# Tuning a nanobody against a barstar family protein

The target is a barstar family protein from Hymenobacter. Its binding site is mostly helical, with acidic side chains beside aromatic and other nonpolar ones.

Target sequence: MVVVIDARQITDHVSFHTVFAQAFGFPEFYGKNMEAWIDCMSYLDQSTARMTTVHCEAGSAVTLRLDYAADFLERLPMIFQDLIECSAFVNWRRAVNNMPGILILAYHN

Starting nanobody: QVQLVESGGGLVQAGGSLRLSCAASRRILRYVPMAWFRQAPGKEREFVAKIESGDGRTTYGDSVKGRFTISRDNAEYLVYLQMDSLKPEDTAVYYCAADVSIPRGGYREEHYYWGQGTQVTVSS

In silico complex, binder last:
Amino acid sequence: MVVVIDARQITDHVSFHTVFAQAFGFPEFYGKNMEAWIDCMSYLDQSTARMTTVHCEAGSAVTLRLDYAADFLERLPMIFQDLIECSAFVNWRRAVNNMPGILILAYHN
Amino acid sequence: QVQLVESGGGLVQAGGSLRLSCAASRRILRYVPMAWFRQAPGKEREFVAKIESGDGRTTYGDSVKGRFTISRDNAEYLVYLQMDSLKPEDTAVYYCAADVSIPRGGYREEHYYWGQGTQVTVSS
Repeated sequence: MVVVIDARQITDHVSFHTVFAQAFGFPEFYGKNMEAWIDCMSYLDQSTARMTTVHCEAGSAVTLRLDYAADFLERLPMIFQDLIECSAFVNWRRAVNNMPGILILAYHN
Repeated sequence: QVQLVESGGGLVQAGGSLRLSCAASRRILRYVPMAWFRQAPGKEREFVAKIESGDGRTTYGDSVKGRFTISRDNAEYLVYLQMDSLKPEDTAVYYCAADVSIPRGGYREEHYYWGQGTQVTVSS
């Protein structure tokens, strides 16, 4: 499963959350902060959690293809760093709970 | 490479105060609840205090309520335990812990990521 994010649509924290909520189908009660983002992204292989409309099968992962990644990093280095670190945290917390990693970041310019 | 390092333990007289600190090596831990536990020799590990990541809501064990205060400084990635009105019964190794449980959906069990501990000894 590949989800494509056009990073040109991200201009601030608000648009970051809007873009991801639309791309992954976050619920209407989504808190629009990185804690909520981590919560949603931790369950991509568990459709019964109802945290996203985008899912992968158990034992699989979702590839997040980030288009215009170099532009994103240059314009919004702090938001880019948050994306990297929170993606790594999702996988790490799953690993310490004996669950497979769930997110793969791919950069495309 | 996630590490929790406790400090501030030591020897103190009953009725005294002590402040424990926990340094997190990664800023990402600001997104998880943080807690203190303690273990006295021959006893099971006991919950002391917990602080939530979002709203900062705190919870205390019955034996320390009103005497101990947990707080956090997310800018410095620090968690504190202020211990006032100390009693000999508070003597224990105190552990900082990060709540790394997966909170919903396929959640299986509660998981804490533990520090190494710091000794607190309260003399009468």

All structures and binding effects here are computed, not measured, and may be mistaken. Numbering is sequential along each chain and follows no antibody scheme. Each design mutates the running best nanobody, initially the starting sequence.

## 1. Y31L

Problem: If Y31L in CDR1 were adopted, would it be worth keeping for predicted binding?

Solution: Not especially; predicted binding barely changes, and Y31 stays. The tyrosine rests against target M34, E35, I38 and C86, while leucine reaches only M34. The contacts do not explain why this costs so little.

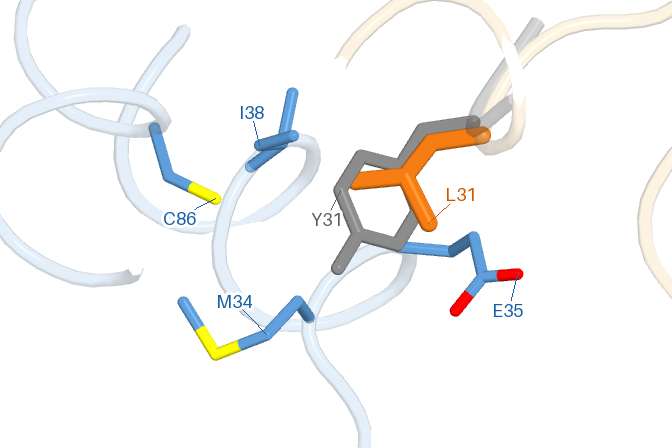
Y31L, with the old side chain gray, the new one orange, and target M34, E35, I38 and C86 blue. Each close-up shows one of several predicted models, with close polar atoms joined by dashes; the discussion ignores those that don't recur across predictions.

## 2. P103Y

Problem: Is P103Y in CDR3 tolerated without loss of predicted affinity?

Solution: Yes, and predicted affinity even improves, making this the running best. Proline only grazes target Y43. Tyrosine lies against it and forms backbone hydrogen bonds to target Y43 and Q46, perhaps helped by the amide hydrogen that proline lacks. Binder I102 gains target M99, and binder R104 trades packing against target Y43 for a hydrogen bond to the N97 backbone.

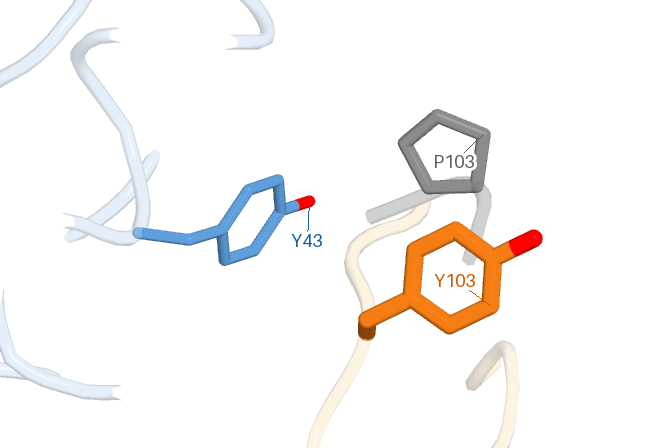
P103Y beside target Y43, with the old binder laid onto the new pose.

## 3. I102M/R104I

Problem: True or false: I102M/R104I in CDR3 is predicted to weaken binding.

Solution: False; modelled binding barely shifts, and neither mutation is kept. Methionine retains isoleucine's contacts with target Y43, R93, N97 and M99 and adds R94. Binder position 104 still meets target M99 but loses its hydrogen bond to the N97 backbone. A gain and a loss may cancel.

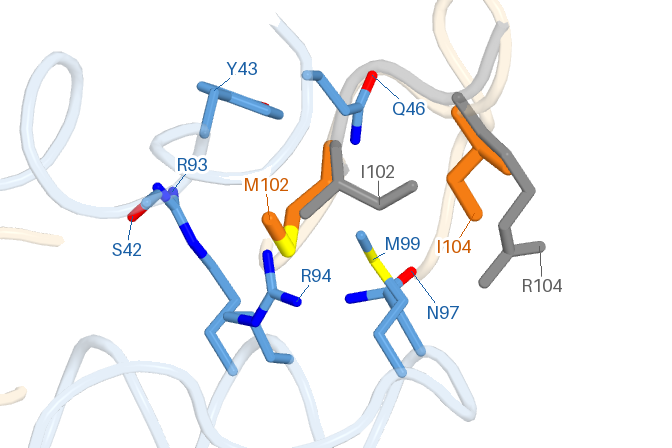
I102M/R104I among target Y43, R93, R94, N97 and M99.

## 4. G54S

Problem: Label G54S in CDR2 as gain, loss or neutral for predicted binding.

Solution: Neutral, so G54 stays. Both residues hydrogen-bond to target E35 through their backbone, an interaction that needs no side chain.

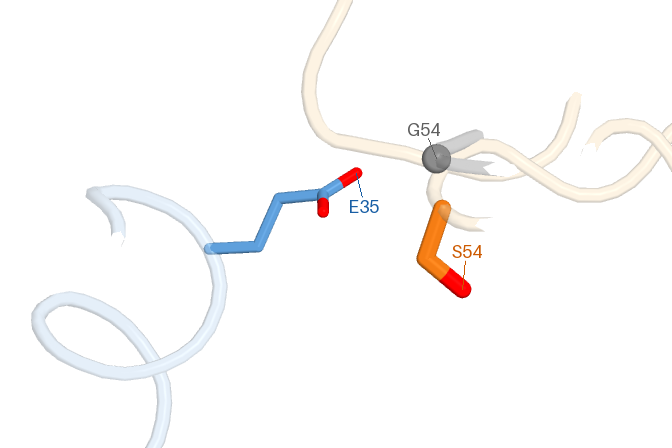
G54S beside target E35.

## 5. H111K

Problem: Would H111K in CDR3 be worth keeping for predicted binding?

Solution: Not especially; computed binding hardly moves, and H111 stays. Histidine touches target V96 and N97 and hydrogen-bonds to N97, whereas lysine only leans on N97. That hydrogen bond seems dispensable.

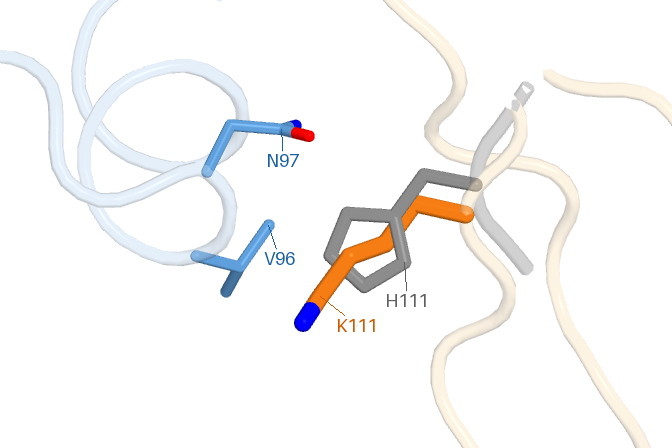
H111K beside target V96 and N97.

## 6. R27L/I102S

Problem: Is R27L/I102S, in CDR1 and CDR3, tolerated without loss of predicted affinity?

Solution: No, predicted affinity falls sharply, and the pair is dropped. Leucine touches target F89 but cannot make arginine's salt bridges to target D82 and E85. Serine keeps target Y43 and hydrogen-bonds to N97, but loses R93 and M99.

CDR1 contacts also rearrange: binder R26 pairs with target E85, and binder I28 leaves target E85, C86 and F89 for W92. Either mutation, or both, could be responsible for the decline.

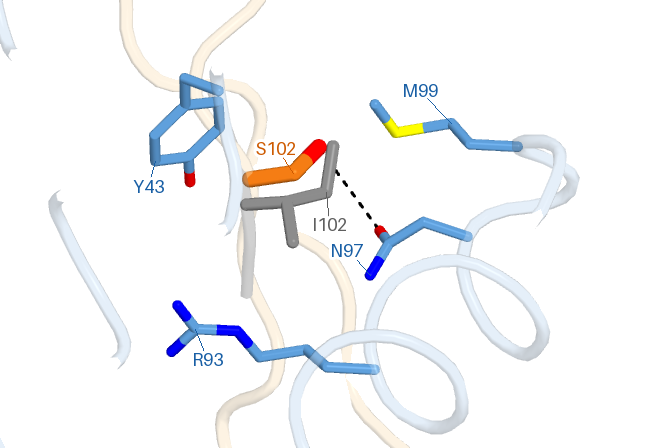
I102S among target Y43, R93, N97 and M99.

## 7. S101W

Problem: True or false: S101W in CDR3 is predicted to weaken binding.

Solution: True, modelled binding becomes far weaker, so S101 stays. Serine only brushes target R93, while tryptophan presses against target D39 and forms a backbone hydrogen bond to R93. These added contacts do not explain the loss; the bulky ring may strain the loop.

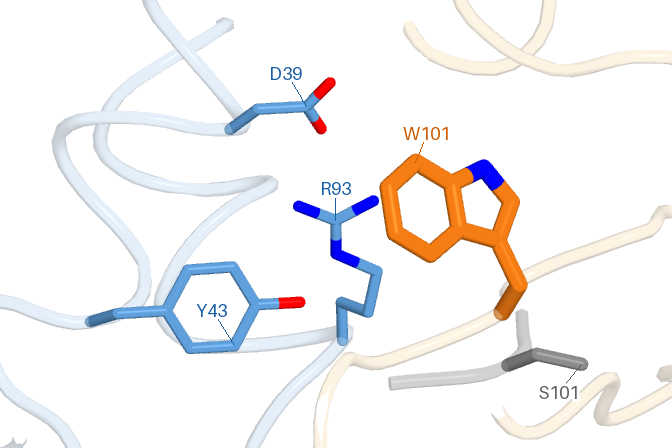
S101W near target D39, Y43 and R93.

## 8. L29E/I102M

Problem: Label L29E/I102M, in CDR1 and CDR3, as gain, loss or neutral for predicted binding.

Solution: Gain, and both mutations join the running best. Binder L29 touches target W92, whereas glutamate finds no lasting partner. The flexible methionine again adds target R94 to isoleucine's contacts.

Binder I28 shifts from target E85 and C86 to W92, binder Y31 gains target F89, and binder R27 loses its salt bridge to target D82 in this model. Neither mutation is tested alone, so the credit belongs to the pair.

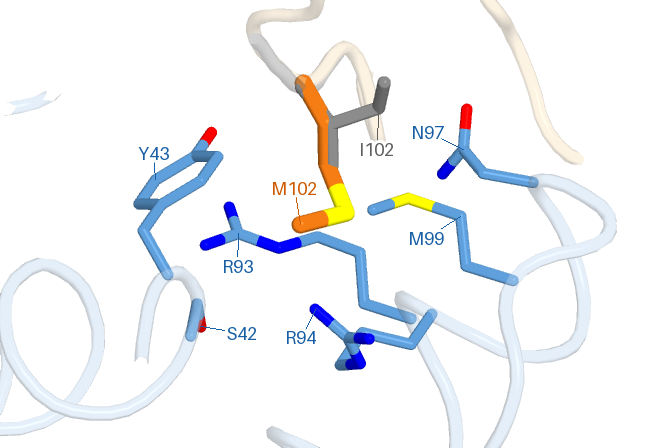
I102M among target Y43, R93, R94, N97 and M99.

## 9. V100G

Problem: If V100G in CDR3 were adopted, would it be worth keeping?

Solution: No, predicted binding declines steeply, and V100 stays. Valine nestles against target W92, R93 and V96; glycine preserves only the backbone hydrogen bond to target N97. Binder M102 and H111 pick up contacts, but these apparently cannot replace the lost nonpolar packing.

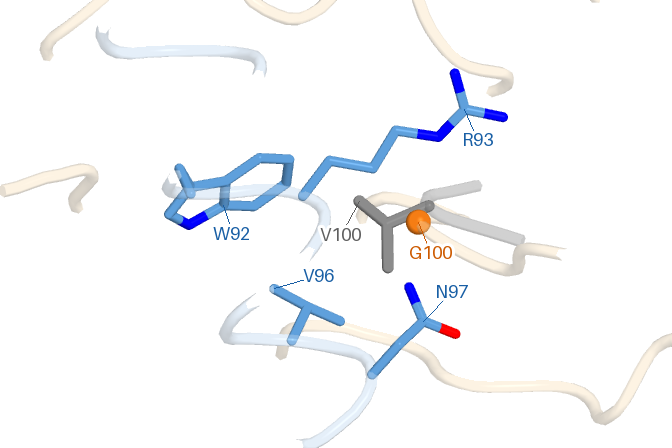
V100G beside target W92, R93, V96 and N97.

## 10. M102H/R104Q

Problem: Is M102H/R104Q in CDR3 tolerated without loss of predicted affinity?

Solution: No, computed affinity drops, and the running best stands. Histidine hydrogen-bonds to target N97 and keeps M99, but gives up methionine's contacts with Y43, R93 and R94. Glutamine merely skims target Q46, losing arginine's hold on N97 and M99. Both losses may contribute.

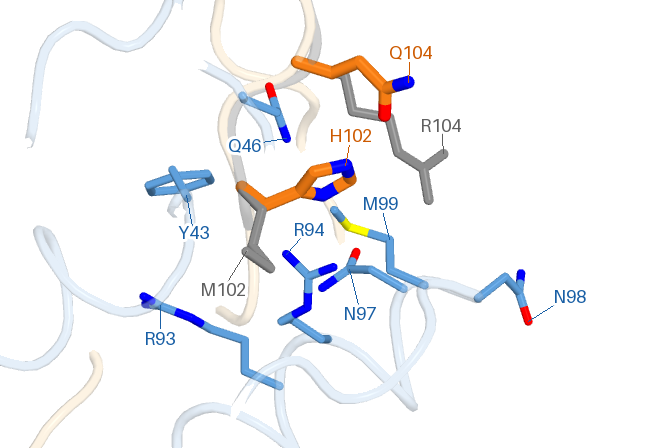
M102H/R104Q among target Y43, Q46, R93, R94, N97 and M99.

## 11. S53R

Problem: True or false: S53R in CDR2 is predicted to weaken binding.

Solution: False, predicted binding strengthens, and this becomes the running best. Serine scarcely reaches target E35. Arginine lies along it and forms a salt bridge with target D39, while binder R30 gains one with target E35. Pairing with this acidic patch seems to outweigh the nearby positive charge of target R93.

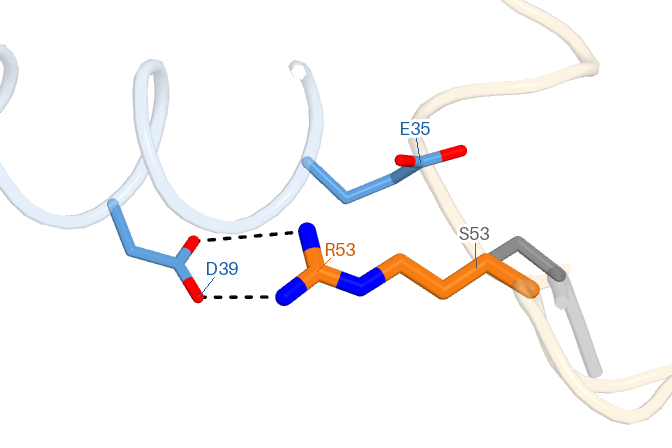
S53R beside target E35 and D39.

## 12. S101N/Y103F

Problem: Label S101N/Y103F in CDR3 as gain, loss or neutral for predicted binding.

Solution: Loss, so neither is kept. Asparagine, like serine, makes only glancing contact with target R93, and also brushes N97. Phenylalanine keeps tyrosine's interactions with target Y43 but loses the backbone hydrogen bond to Q46. The loop may have shifted, but the two mutations' effects cannot be separated.

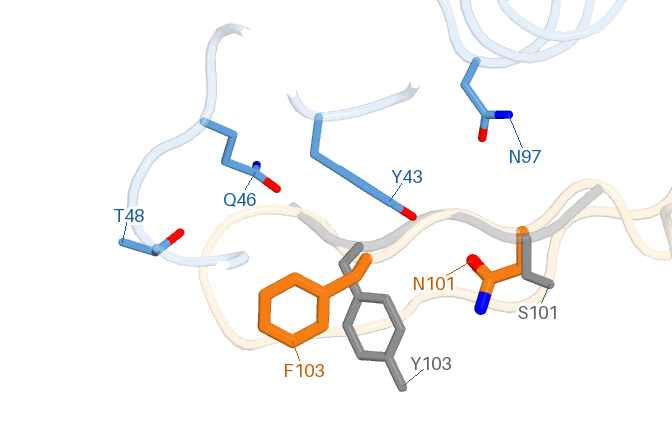
S101N/Y103F near target Y43, Q46, T48 and N97.

## 13. M102I/R104I

Problem: Would M102I/R104I in CDR3 be worth keeping for predicted binding?

Solution: No, modelled binding declines, and the running best stands. Binder I102 holds target Y43, N97 and M99 but misses R93 and R94. Binder I104 keeps target M99 without the hydrogen bond to the N97 backbone. This fits the idea that methionine offsets a cost of R104I in design 3.

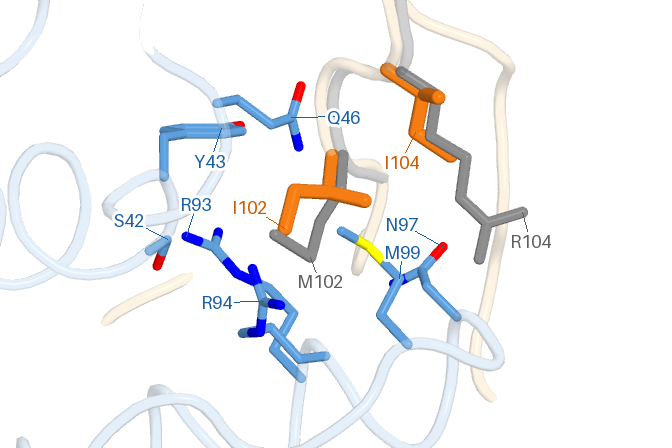
M102I/R104I among target Y43, R93, R94, N97 and M99.

## 14. M102D

Problem: Is M102D in CDR3 tolerated without loss of predicted affinity?

Solution: No, the predicted loss is large, and M102 stays. Aspartate retains target N97 and M99 but loses Y43, R93 and R94, and binder Y103 loses its backbone hydrogen bond to target Y43. No salt bridge forms with the target's arginines, suggesting that this spot rewards nonpolar packing over negative charge.

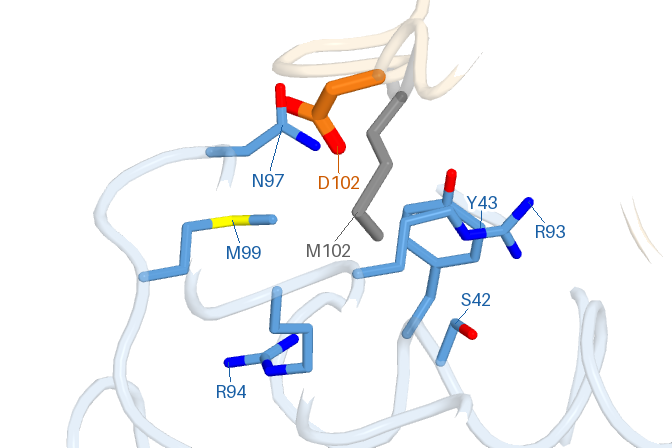
M102D among target Y43, R93, R94, N97 and M99.

## 15. Y113P

Problem: True or false: Y113P in CDR3 is predicted to weaken binding.

Solution: True, computed binding weakens, so Y113 stays. Tyrosine covers target W92 and V96, while proline makes no consistent contact. The salt bridge from binder R30 to target E35 also disappears. Both the missing aromatic ring and proline's constrained backbone may matter.

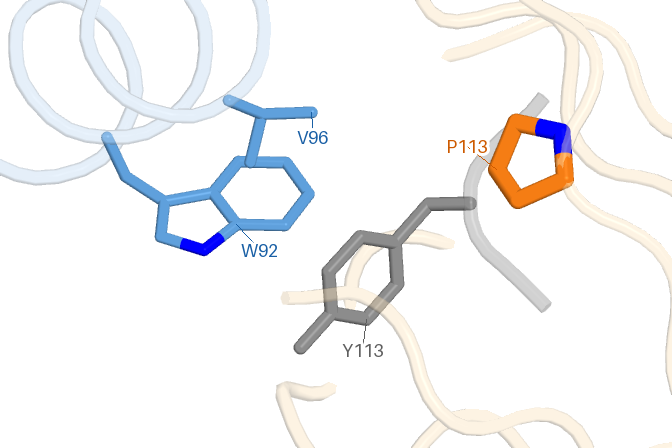
Y113P beside target W92 and V96.

## 16. R27I

Problem: Label R27I in CDR1 as gain, loss or neutral for predicted binding.

Solution: Loss, so R27 stays. In the running best, arginine forms salt bridges with target D82 and E85; isoleucine simply rests against target E85 and F89. Binder R26 takes over those bridges, but binder R30 loses target E35, and binder Y31 swaps target F89 for M34. The rearranged loop apparently compensates only in part.

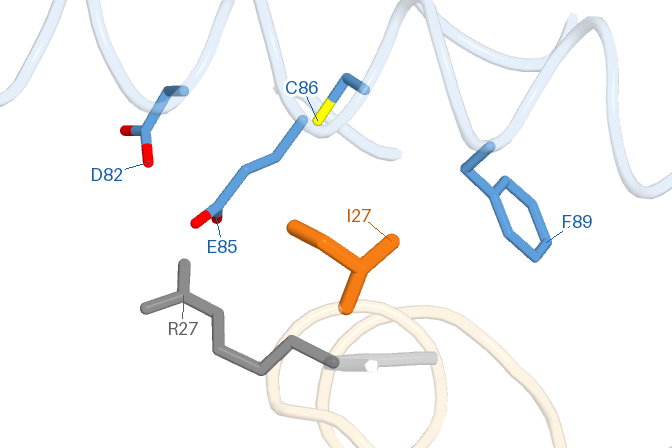
R27I near target D82, E85, C86 and F89.

## 17. S101P

Problem: If S101P in CDR3 were adopted, would it be worth keeping?

Solution: No, predicted binding falls greatly, and S101 stays. Both residues only graze target R93, with proline also skimming N97, while binder M102 loses target R94. So small a change in contacts hardly explains the result; proline may distort the loop.

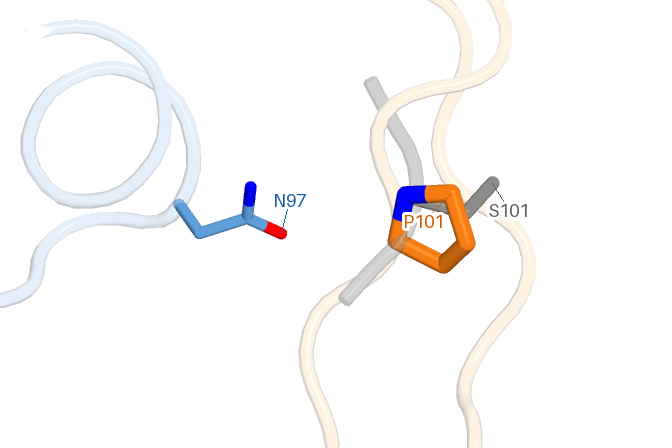
S101P beside target N97.

## What this target wants

The best design overall is design 11, which carries L29E/S53R/I102M/P103Y. It is predicted to bind far better than the start, with a confidently modelled interface.

Final nanobody: QVQLVESGGGLVQAGGSLRLSCAASRRIERYVPMAWFRQAPGKEREFVAKIERGDGRTTYGDSVKGRFTISRDNAEYLVYLQMDSLKPEDTAVYYCAADVSMYRGGYREEHYYWGQGTQVTVSS

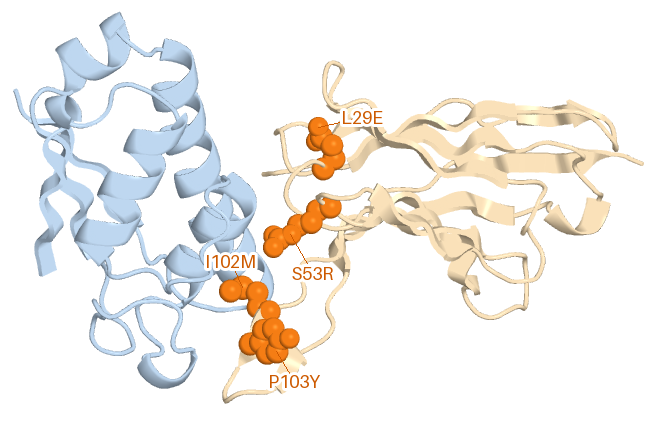
The final complex, with the target pale blue, the binder pale orange, and side chains that differ from the start as orange spheres.

The predictions favor nonpolar packing from CDR3: valine at binder position 100 and tyrosine at 113 against target W92 and V96, and methionine at 102 among target Y43, R93, R94, N97 and M99. Methionine's edge over isoleucine is never isolated. Tyrosine is favored over proline at binder position 103, beside target Y43, and serine is the best residue tried at 101, probably because it suits the loop's shape. Binder R104 seems worth retaining, though it changes only alongside other mutations.

The predictions also favor positive charge facing the acidic patches, with binder R27 at target D82 and E85, and binder R53 at target E35 and D39. Binder positions 31, 54 and 111 accept the replacements tried with little predicted effect.

The changes to avoid, by these predictions, are removing the binder's side chain at 100, tryptophan or proline at 101, aspartate and perhaps other polar residues at 102, proline at 113, and an aliphatic residue in place of R27.